# A Three-Helix Binder on an Hpt Domain

## The F26 Patch and Its Surroundings

The most distinctive residue of this site is a phenylalanine, a greasy aromatic ring in a surface that also carries many charges. It belongs to an Hpt domain-containing protein from Paracoccus, the target. Hpt domains typically relay phosphate groups in bacterial signaling. The binder was a 67-residue minibinder.

Target sequence: MIDWDRVAELRSDLGPEEFFPVIELFVDEVEAVALRLSRDDAARLERDLHILKGSAWNLGMRGFGDRCGEAEALAAQGAVDAIDLDALLQHYADSKAAFTRDIGRLMAGELPDHGWRDEG

Starting binder sequence: MEEEYRELLEKAKEMLEELKRLKASERIIEMAEHMLEKLERSNDEKVIKAVEVFLSLLSYFLESYKN

Modelled complex:
């Protein structure tokens, strides 16, 4: 669901001061795009799923990004009716809950493995 | 490094102007201004990396603002 190596890399790269505000900002942007997903315009749906795939992967929301990539492929084939948008949004909600819980632990210094050796 | 710093600085300025033209949220614009100010004050490798990562994340959303 969450790519912890990527999350730790972001913390190391952004630094402790900017990490949380930047991550919160971009999770909000992912949510805005996710909440506007619609079958009304297949080209727009494909573009929005492409945006979500890349941004979610980069933020460490790997499971949601993978689901967006699968849906993007269906949209590219013209198979928009095969895309279960409700299930996709449920996956996003689950991913956000896990991400929010675990990023709180990162701020407290409790995340599982990656990132710890960068605090040297 | 010097060439990379100048290219990044130009890219950050361009993206900030694009965000303003596309009327991105004030939160996005304020963070972009903060990151640009950090880069203008320092060419340290950590600052360069932080701004590079920020702009990379931001670039995914520029297309979303054009609609």

That phenylalanine is target F26. In the starting design, binder residues F54, L57, L58 and F61, all on helix 3, lay against it. Helix 2 faced the acidic residues E18 and D28, while the end of helix 3 ran toward target E29 and R47. Every structure and outcome below was computed rather than measured, so whether any of these designs really binds is unknown. The starting design was the first baseline.

## D13, E18 and N58

The first mutant carried K38Y on helix 2 and V53N on helix 3. K38 had formed a salt bridge with target E18; V53 had sat against D13 and L14. For K38Y with V53N, predicted binding deteriorated versus the baseline, which stayed in place. N53 gained hydrogen bonds to R6 and D13, but Y38 only grazed E18. Losing the positive charge opposite E18 may have outweighed the gain.

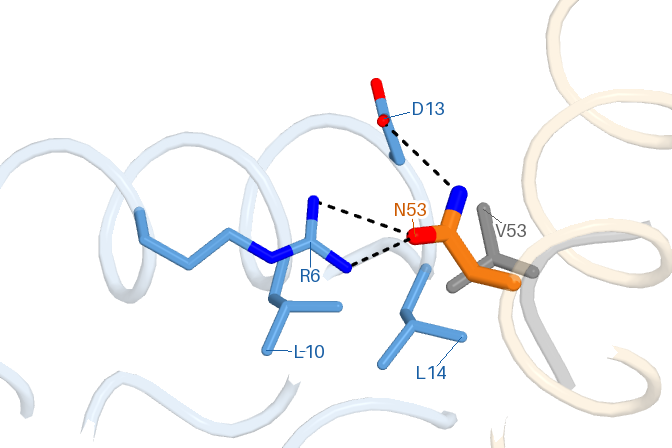
V53N beside target residues R6, L10, D13 and L14, with the old side chain in gray, the new one in orange and the target in blue. Only one of the repeated predictions is pictured each time, with dashes for its possible hydrogen bonds; the text follows the consensus of the predictions, so the two can differ.

The next mutant combined A50L and L57E, both on helix 3. A50 had touched target L14, and L57 had covered F26, N58 and L59. The predicted call was that the pair did nothing to binding, and the baseline was kept. L50 reached E18 as well as L14. E57 kept its neighbors and added a hydrogen bond to N58, while Y60 lost its own. These exchanges perhaps offset one another.

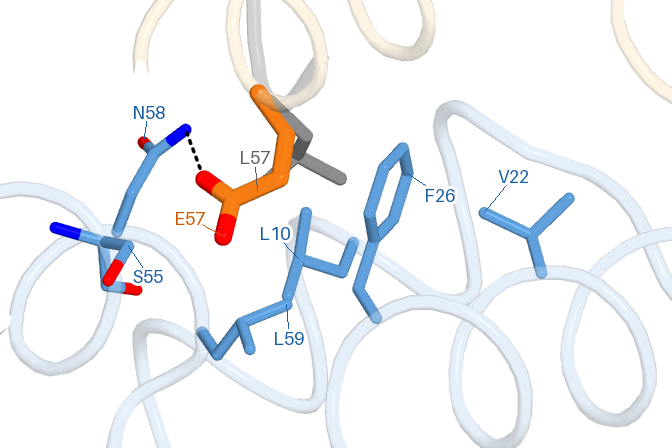
L57E beside target residues F26, S55, N58 and L59.

A third mutant paired R27L on helix 2 with Y60N on helix 3. R27 had bridged to target D28 and rested on L25; Y60 had contacted G54, S55 and N58, with a hydrogen bond to N58. The modelled guess was that R27L and Y60N left binding unchanged, so the baseline stood. L27 hardly met L25, and N60 kept only S55. New contacts from L57 to L10 and from S64 to I51 may have compensated.

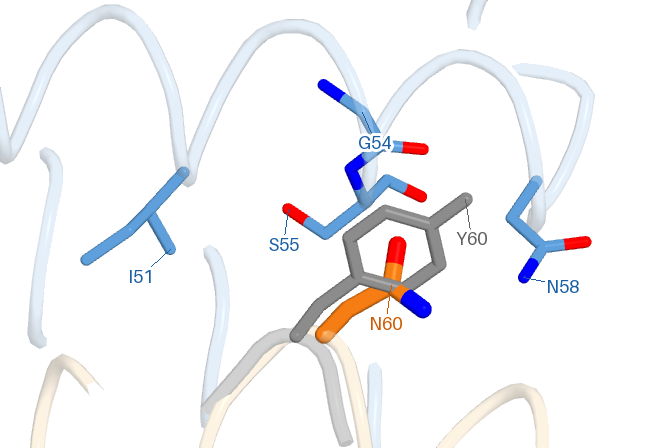
Y60N beside target residues G54, S55 and N58.

## L14, L25 and N58

Three changes came together next: I28V on helix 2, and A50M and S56E on helix 3. I28 had lain against target L25 and E29, A50 had touched L14, and S56 had only brushed N58. With I28V, A50M and S56E, predicted binding improved over the baseline, and this mutant became the new baseline. V28 kept both contacts, M50 reached E18 besides L14, and E56 still just brushed N58. The larger apolar side chain at 50 may have helped, but the three changes were not separated.

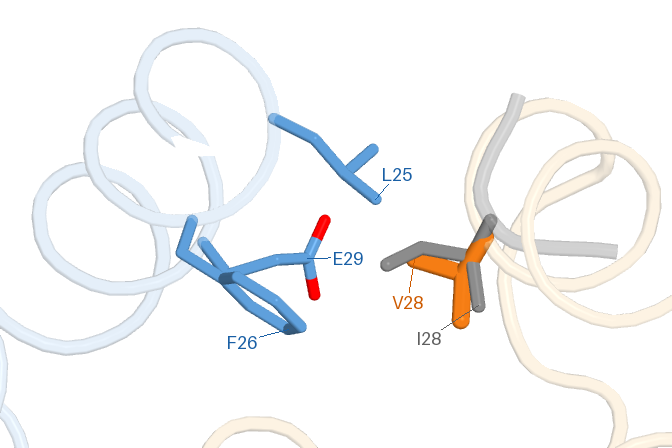
I28V beside target residues L25, F26 and E29.

The following mutant carried E56D on helix 3 and N67S in the terminal loop. E56 had made slight contact with target N58, and N67 with R36, R44 and R47. The predicted call was no effect on binding; the baseline remained. D56 still grazed N58, and S67 lost only its touch on R36. Both changes kept the side chain polar at a lightly used position, which fits the result.

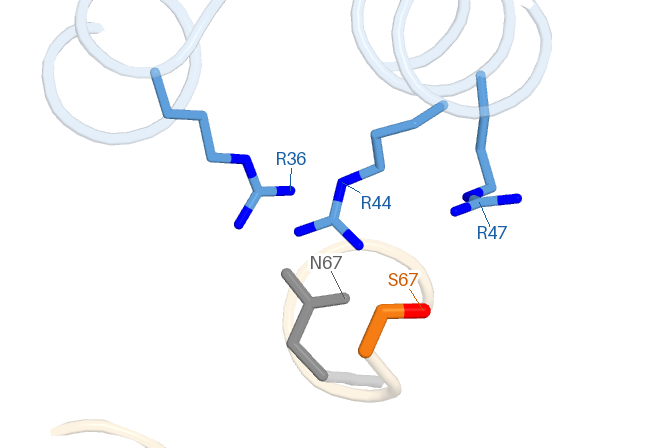
N67S beside target residues R36, R44 and R47.

Next came M50Q and Y60M, both on helix 3. M50 had rested on target L14 and E18; Y60 had contacted G54, S55 and N58, with a hydrogen bond to N58. The computed guess was that M50Q and Y60M left binding unchanged, and the baseline was kept. Q50 made a hydrogen bond to the backbone of L14, and M60 retained all three neighbors without the bond to N58. Packing at 60 may matter as much as that bond.

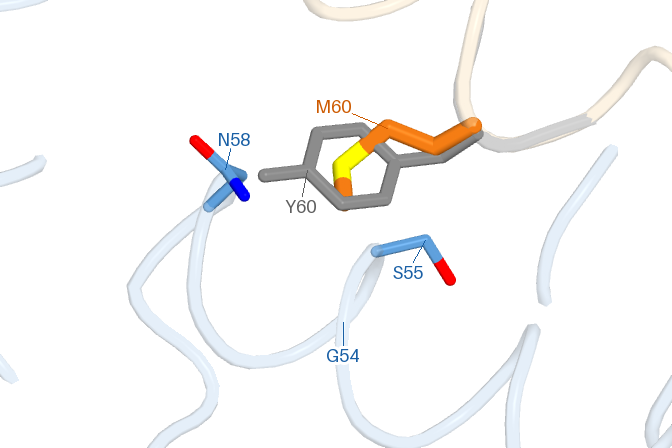
Y60M beside target residues G54, S55 and N58.

Another mutant joined K49R, M50V and Y60I, all on helix 3. K49 had lain along target D13, M50 along L14 and E18, and Y60 against G54, S55 and N58, with its hydrogen bond to N58. For K49R, M50V and Y60I, predicted binding held steady versus the baseline, which was not replaced. R49 added a salt bridge to D13, while V50 and I60 kept their predecessors' packing. The bridge gained and the hydrogen bond lost may have balanced.

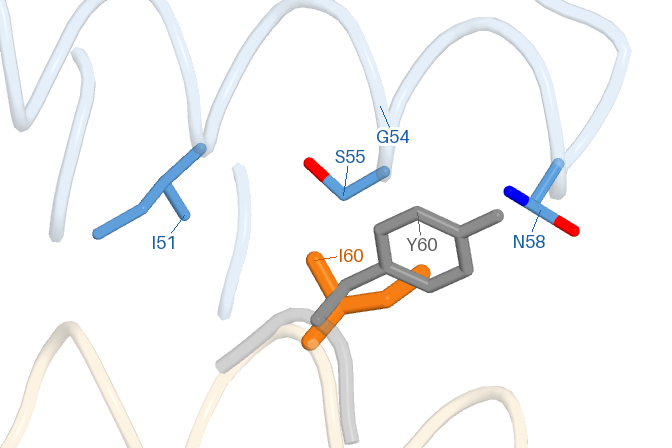
Y60I beside target residues G54, S55 and N58.

## F26 and E29

The next mutant held M31F on helix 2 with L58Y and E63L on helix 3. M31 had covered target P21, V22 and L25; L58 had lain on F26, and E63 on I51. The predicted call was a large reduction in binding, so the baseline stayed. F31 kept its contacts, but Y58 left F26 for E29 and L63 only grazed I51. Loss of apolar cover on F26 is a likely contributor, though the changes came together.

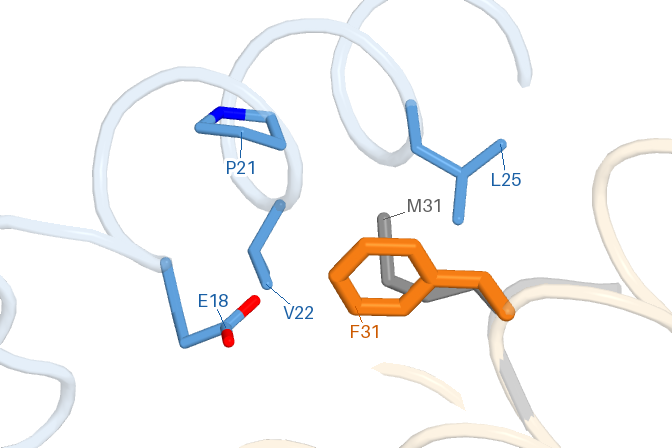
M31F beside target residues E18, P21, V22 and L25.

K38R on helix 2 then appeared with Y65L on helix 3. K38 had bridged to target E18, and Y65 had both packed against E29 and hydrogen-bonded to it. The modelled guess was that K38R with Y65L left binding unchanged; the baseline stood. R38 kept the salt bridge, as its matching charge would suggest, whereas L65 had no steady contact. E56 gained a hydrogen bond to N58, and Y60 lost its own.

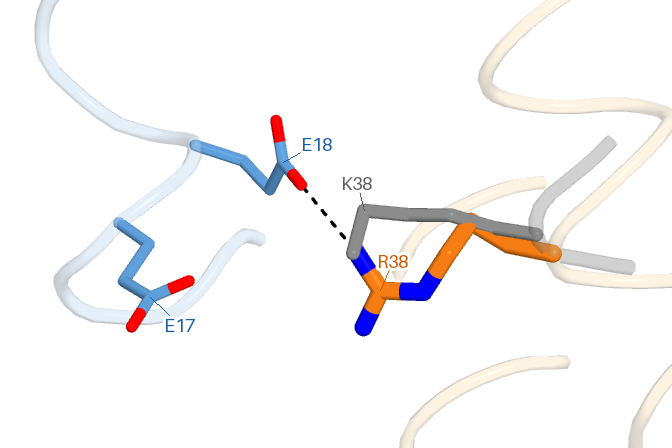
K38R beside target residues E17 and E18.

The next mutant paired L57F with S64T, both on helix 3. L57 had lain against target F26, N58 and L59, and the backbone of S64 had hydrogen-bonded to R36. With L57F and S64T, predicted binding deteriorated versus the baseline, which was retained. F57 kept its neighbors and added L10. T64 packed against R36 and I51 but lost the backbone bond. That loss may have contributed; the added packing alone would not have foretold the result.

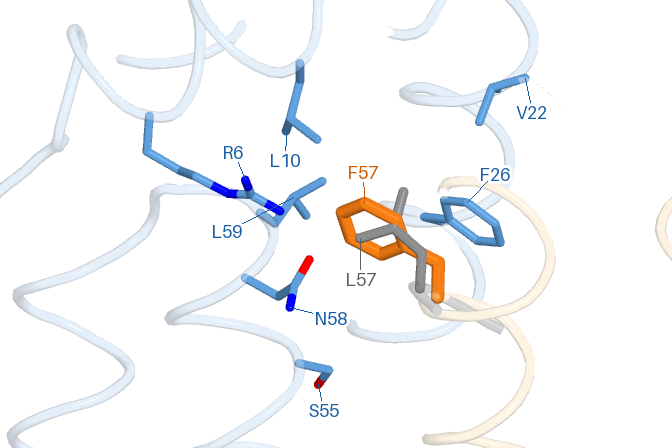
L57F beside target residues L10, F26, N58 and L59.

M50Y and F61E, both on helix 3, followed. M50 had rested on target L14 and E18, and F61 on F26, E29, V30 and S55. The predicted call was that the pair greatly reduced binding, leaving the baseline as it was. Y50 kept its neighbors. E61 hydrogen-bonded to S55 but lost V30 and stood near E29, where two negative charges would be expected to repel.

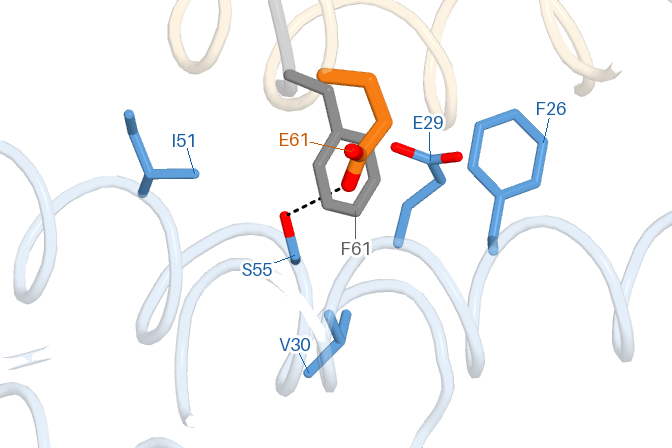
F61E beside target residues F26, E29, V30 and S55.

## S55, I51 and R36

The next mutant combined Y60A and E63P on helix 3. Y60 had contacted target G54, S55 and N58, with a hydrogen bond to N58, and E63 had lain on I51. The computed guess was that Y60A and E63P left binding unchanged, and the baseline was kept. A60 touched only S55, P63 still met I51, and L57 exchanged L59 for L10. That exchange may have softened the loss of the large side chain.

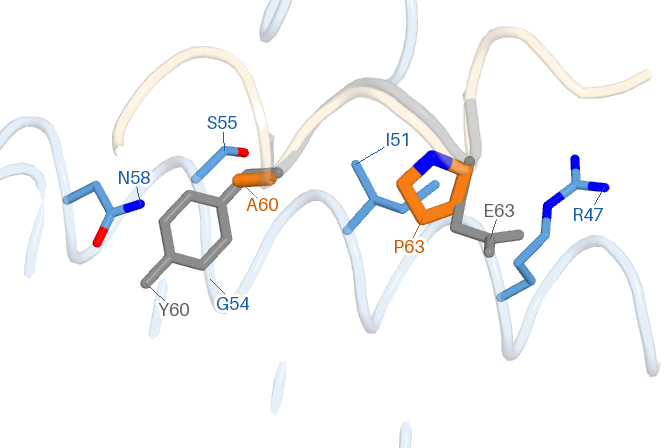
Y60A and E63P beside target residues I51, G54, S55 and N58.

E63P then appeared with R41N on helix 2. E63 had rested on target I51, while R41 had no steady contact. For R41N with E63P, predicted binding held steady versus the baseline, which stayed. N41 also touched nothing steadily, and P63 kept I51. With the contacts preserved, little change would be expected.

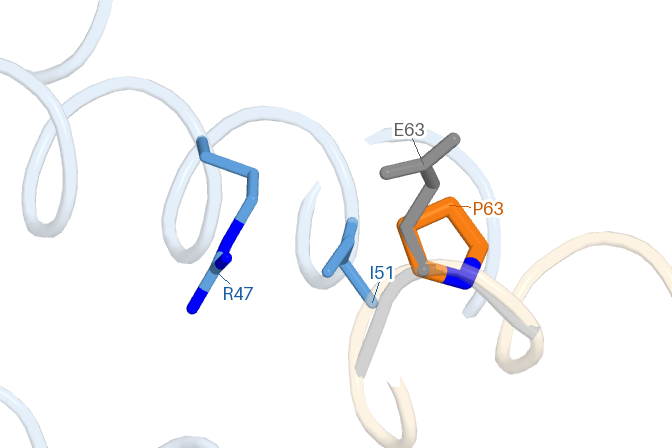
E63P beside target residues R47 and I51.

V53I, E56D and S64Q, all on helix 3, came next. V53 had sat against target D13 and L14, E56 had brushed N58, and the backbone of S64 had bonded to R36. The predicted call was that the trio reduced binding; the baseline remained. I53 and D56 kept their contacts, while Q64 met I51 without the backbone bond. Its loss may have contributed, but the larger I53 cannot be excluded.

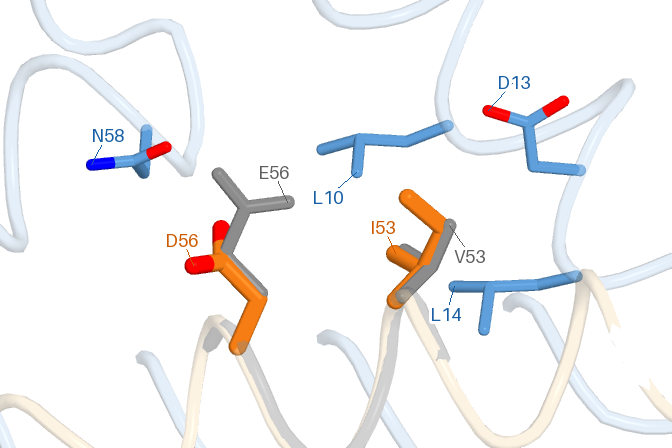
V53I and E56D beside target residues L10, D13, L14 and N58.

Another mutant carried Y60A and S64A on helix 3. Y60 had contacted target G54, S55 and N58, with a hydrogen bond to N58; the backbone of S64 had bonded to R36. The modelled guess was that Y60A and S64A left binding unchanged, so the baseline stood. A60 kept only S55, but A64 retained the backbone bond and added I51. Small side chains seem to be tolerated at both positions.

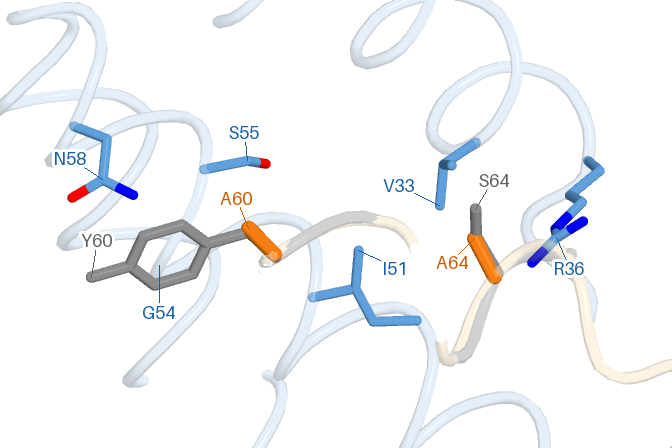
Y60A and S64A beside target residues R36, I51, G54, S55 and N58.

## D13, F26 and E29 Revisited

S25P, in the loop before helix 2, was joined by V53T on helix 3. S25 had grazed target E29, and V53 had lain on D13 and L14. With S25P and V53T, predicted binding improved over the baseline, and this mutant replaced it. P25 and T53 kept those contacts, L57 gained L10, and Y60 lost its hydrogen bond to N58. The contacts do not clearly explain the gain or divide it between the changes.

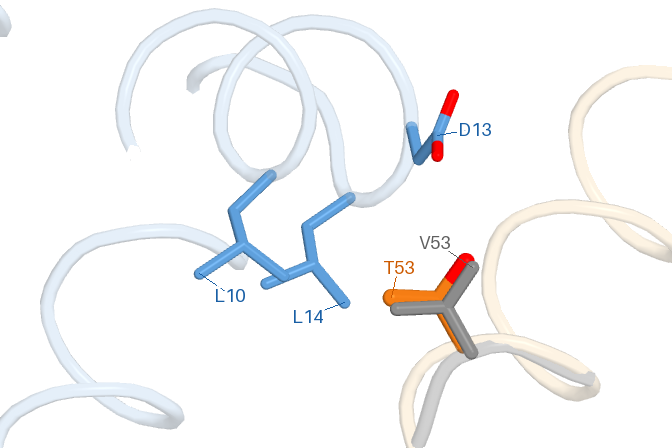
V53T beside target residues L10, D13 and L14.

L57R, F61Y and Y65F, all on helix 3, were then combined. L57 had covered target L10, F26, N58 and L59; F61 had met F26, E29, V30 and S55; Y65 had hydrogen-bonded to E29. The predicted call was a large reduction in binding, and the baseline was kept. R57 stood near the like-charged R6, Y61 kept only E29, and F65 lost steady contact. Charge repulsion and lost apolar cover on F26 may both have contributed.

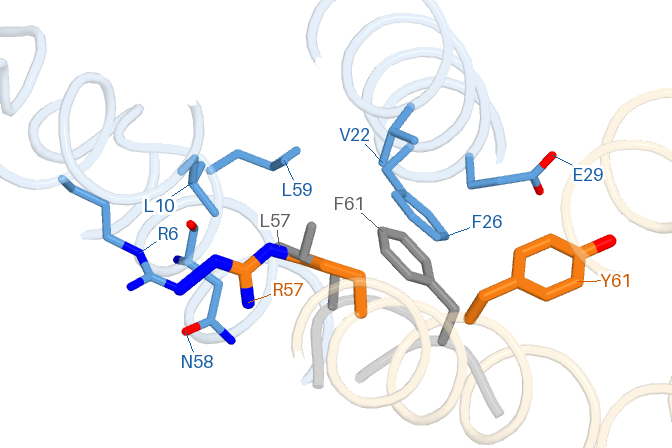
L57R and F61Y beside target residues R6, L10, F26 and E29.

Y60A and F61I, neighbors on helix 3, formed the next mutant. Y60 had rested on target G54, S55 and N58, and F61 on F26, E29, V30 and S55. The computed guess was that Y60A with F61I strengthened binding, and this mutant became the baseline. I61 kept F26, E29 and V30, and the backbone of A60 bonded to S55. T53 gained a hydrogen bond to D13, and E56 a salt bridge to R6. The apolar I61 may suit F26, although the pair was not separated.

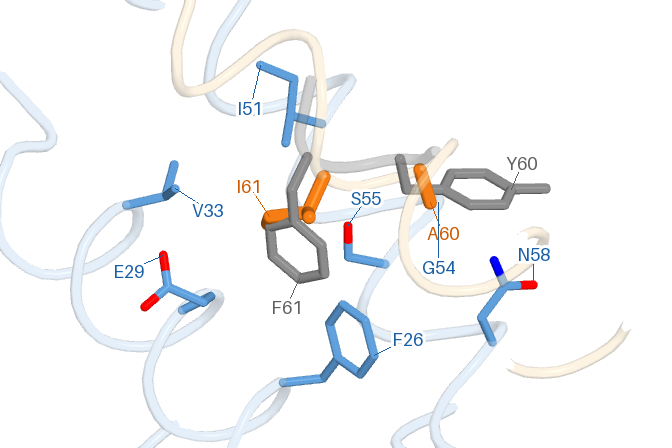
F61I and Y60A beside target residues F26, E29, S55 and N58.

That mutant was the overall best, with predicted binding far better than the starting design's. It carried S25P, I28V, A50M, V53T, S56E, Y60A and F61I.

Final binder sequence: MEEEYRELLEKAKEMLEELKRLKAPERVIEMAEHMLEKLERSNDEKVIKMVETFLELLSAILESYKN

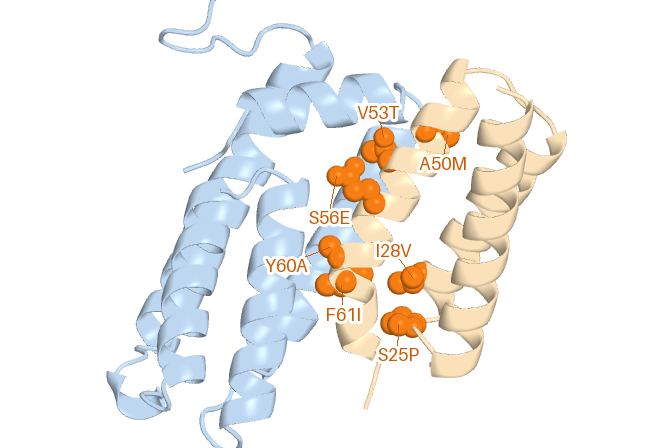
The whole final complex, with the target pale blue, the binder pale orange and the side chains that differ from the start shown as orange spheres.

## What This Target Wants from a Binder

The predictions favor an apolar center on target F26, supplied by binder F54, L57, L58 and I61. Charge or added polarity at 58 and 61 appeared only in mutants that fared far worse, always beside other changes. Position 57 is less clear: E was tolerated in one pairing, whereas F and R appeared in losing combinations.

Around that center, a positive charge at 38 suits E18, and a small T at 53 suits D13 and L14; N and I at 53 appeared in worse mutants. Position 50 accepted several side chains, with M in an improved mutant and Y in a much poorer one. Position 60 tolerated every replacement tried, so its hydrogen bond to N58 seems dispensable. At 64, the predictions favor S or A, which kept the backbone bond to R36, over T or Q, which lost it. The main things to avoid are negative charge near E29, positive charge near R6 and polar intrusions over F26, with the caution that most changes were never tested alone.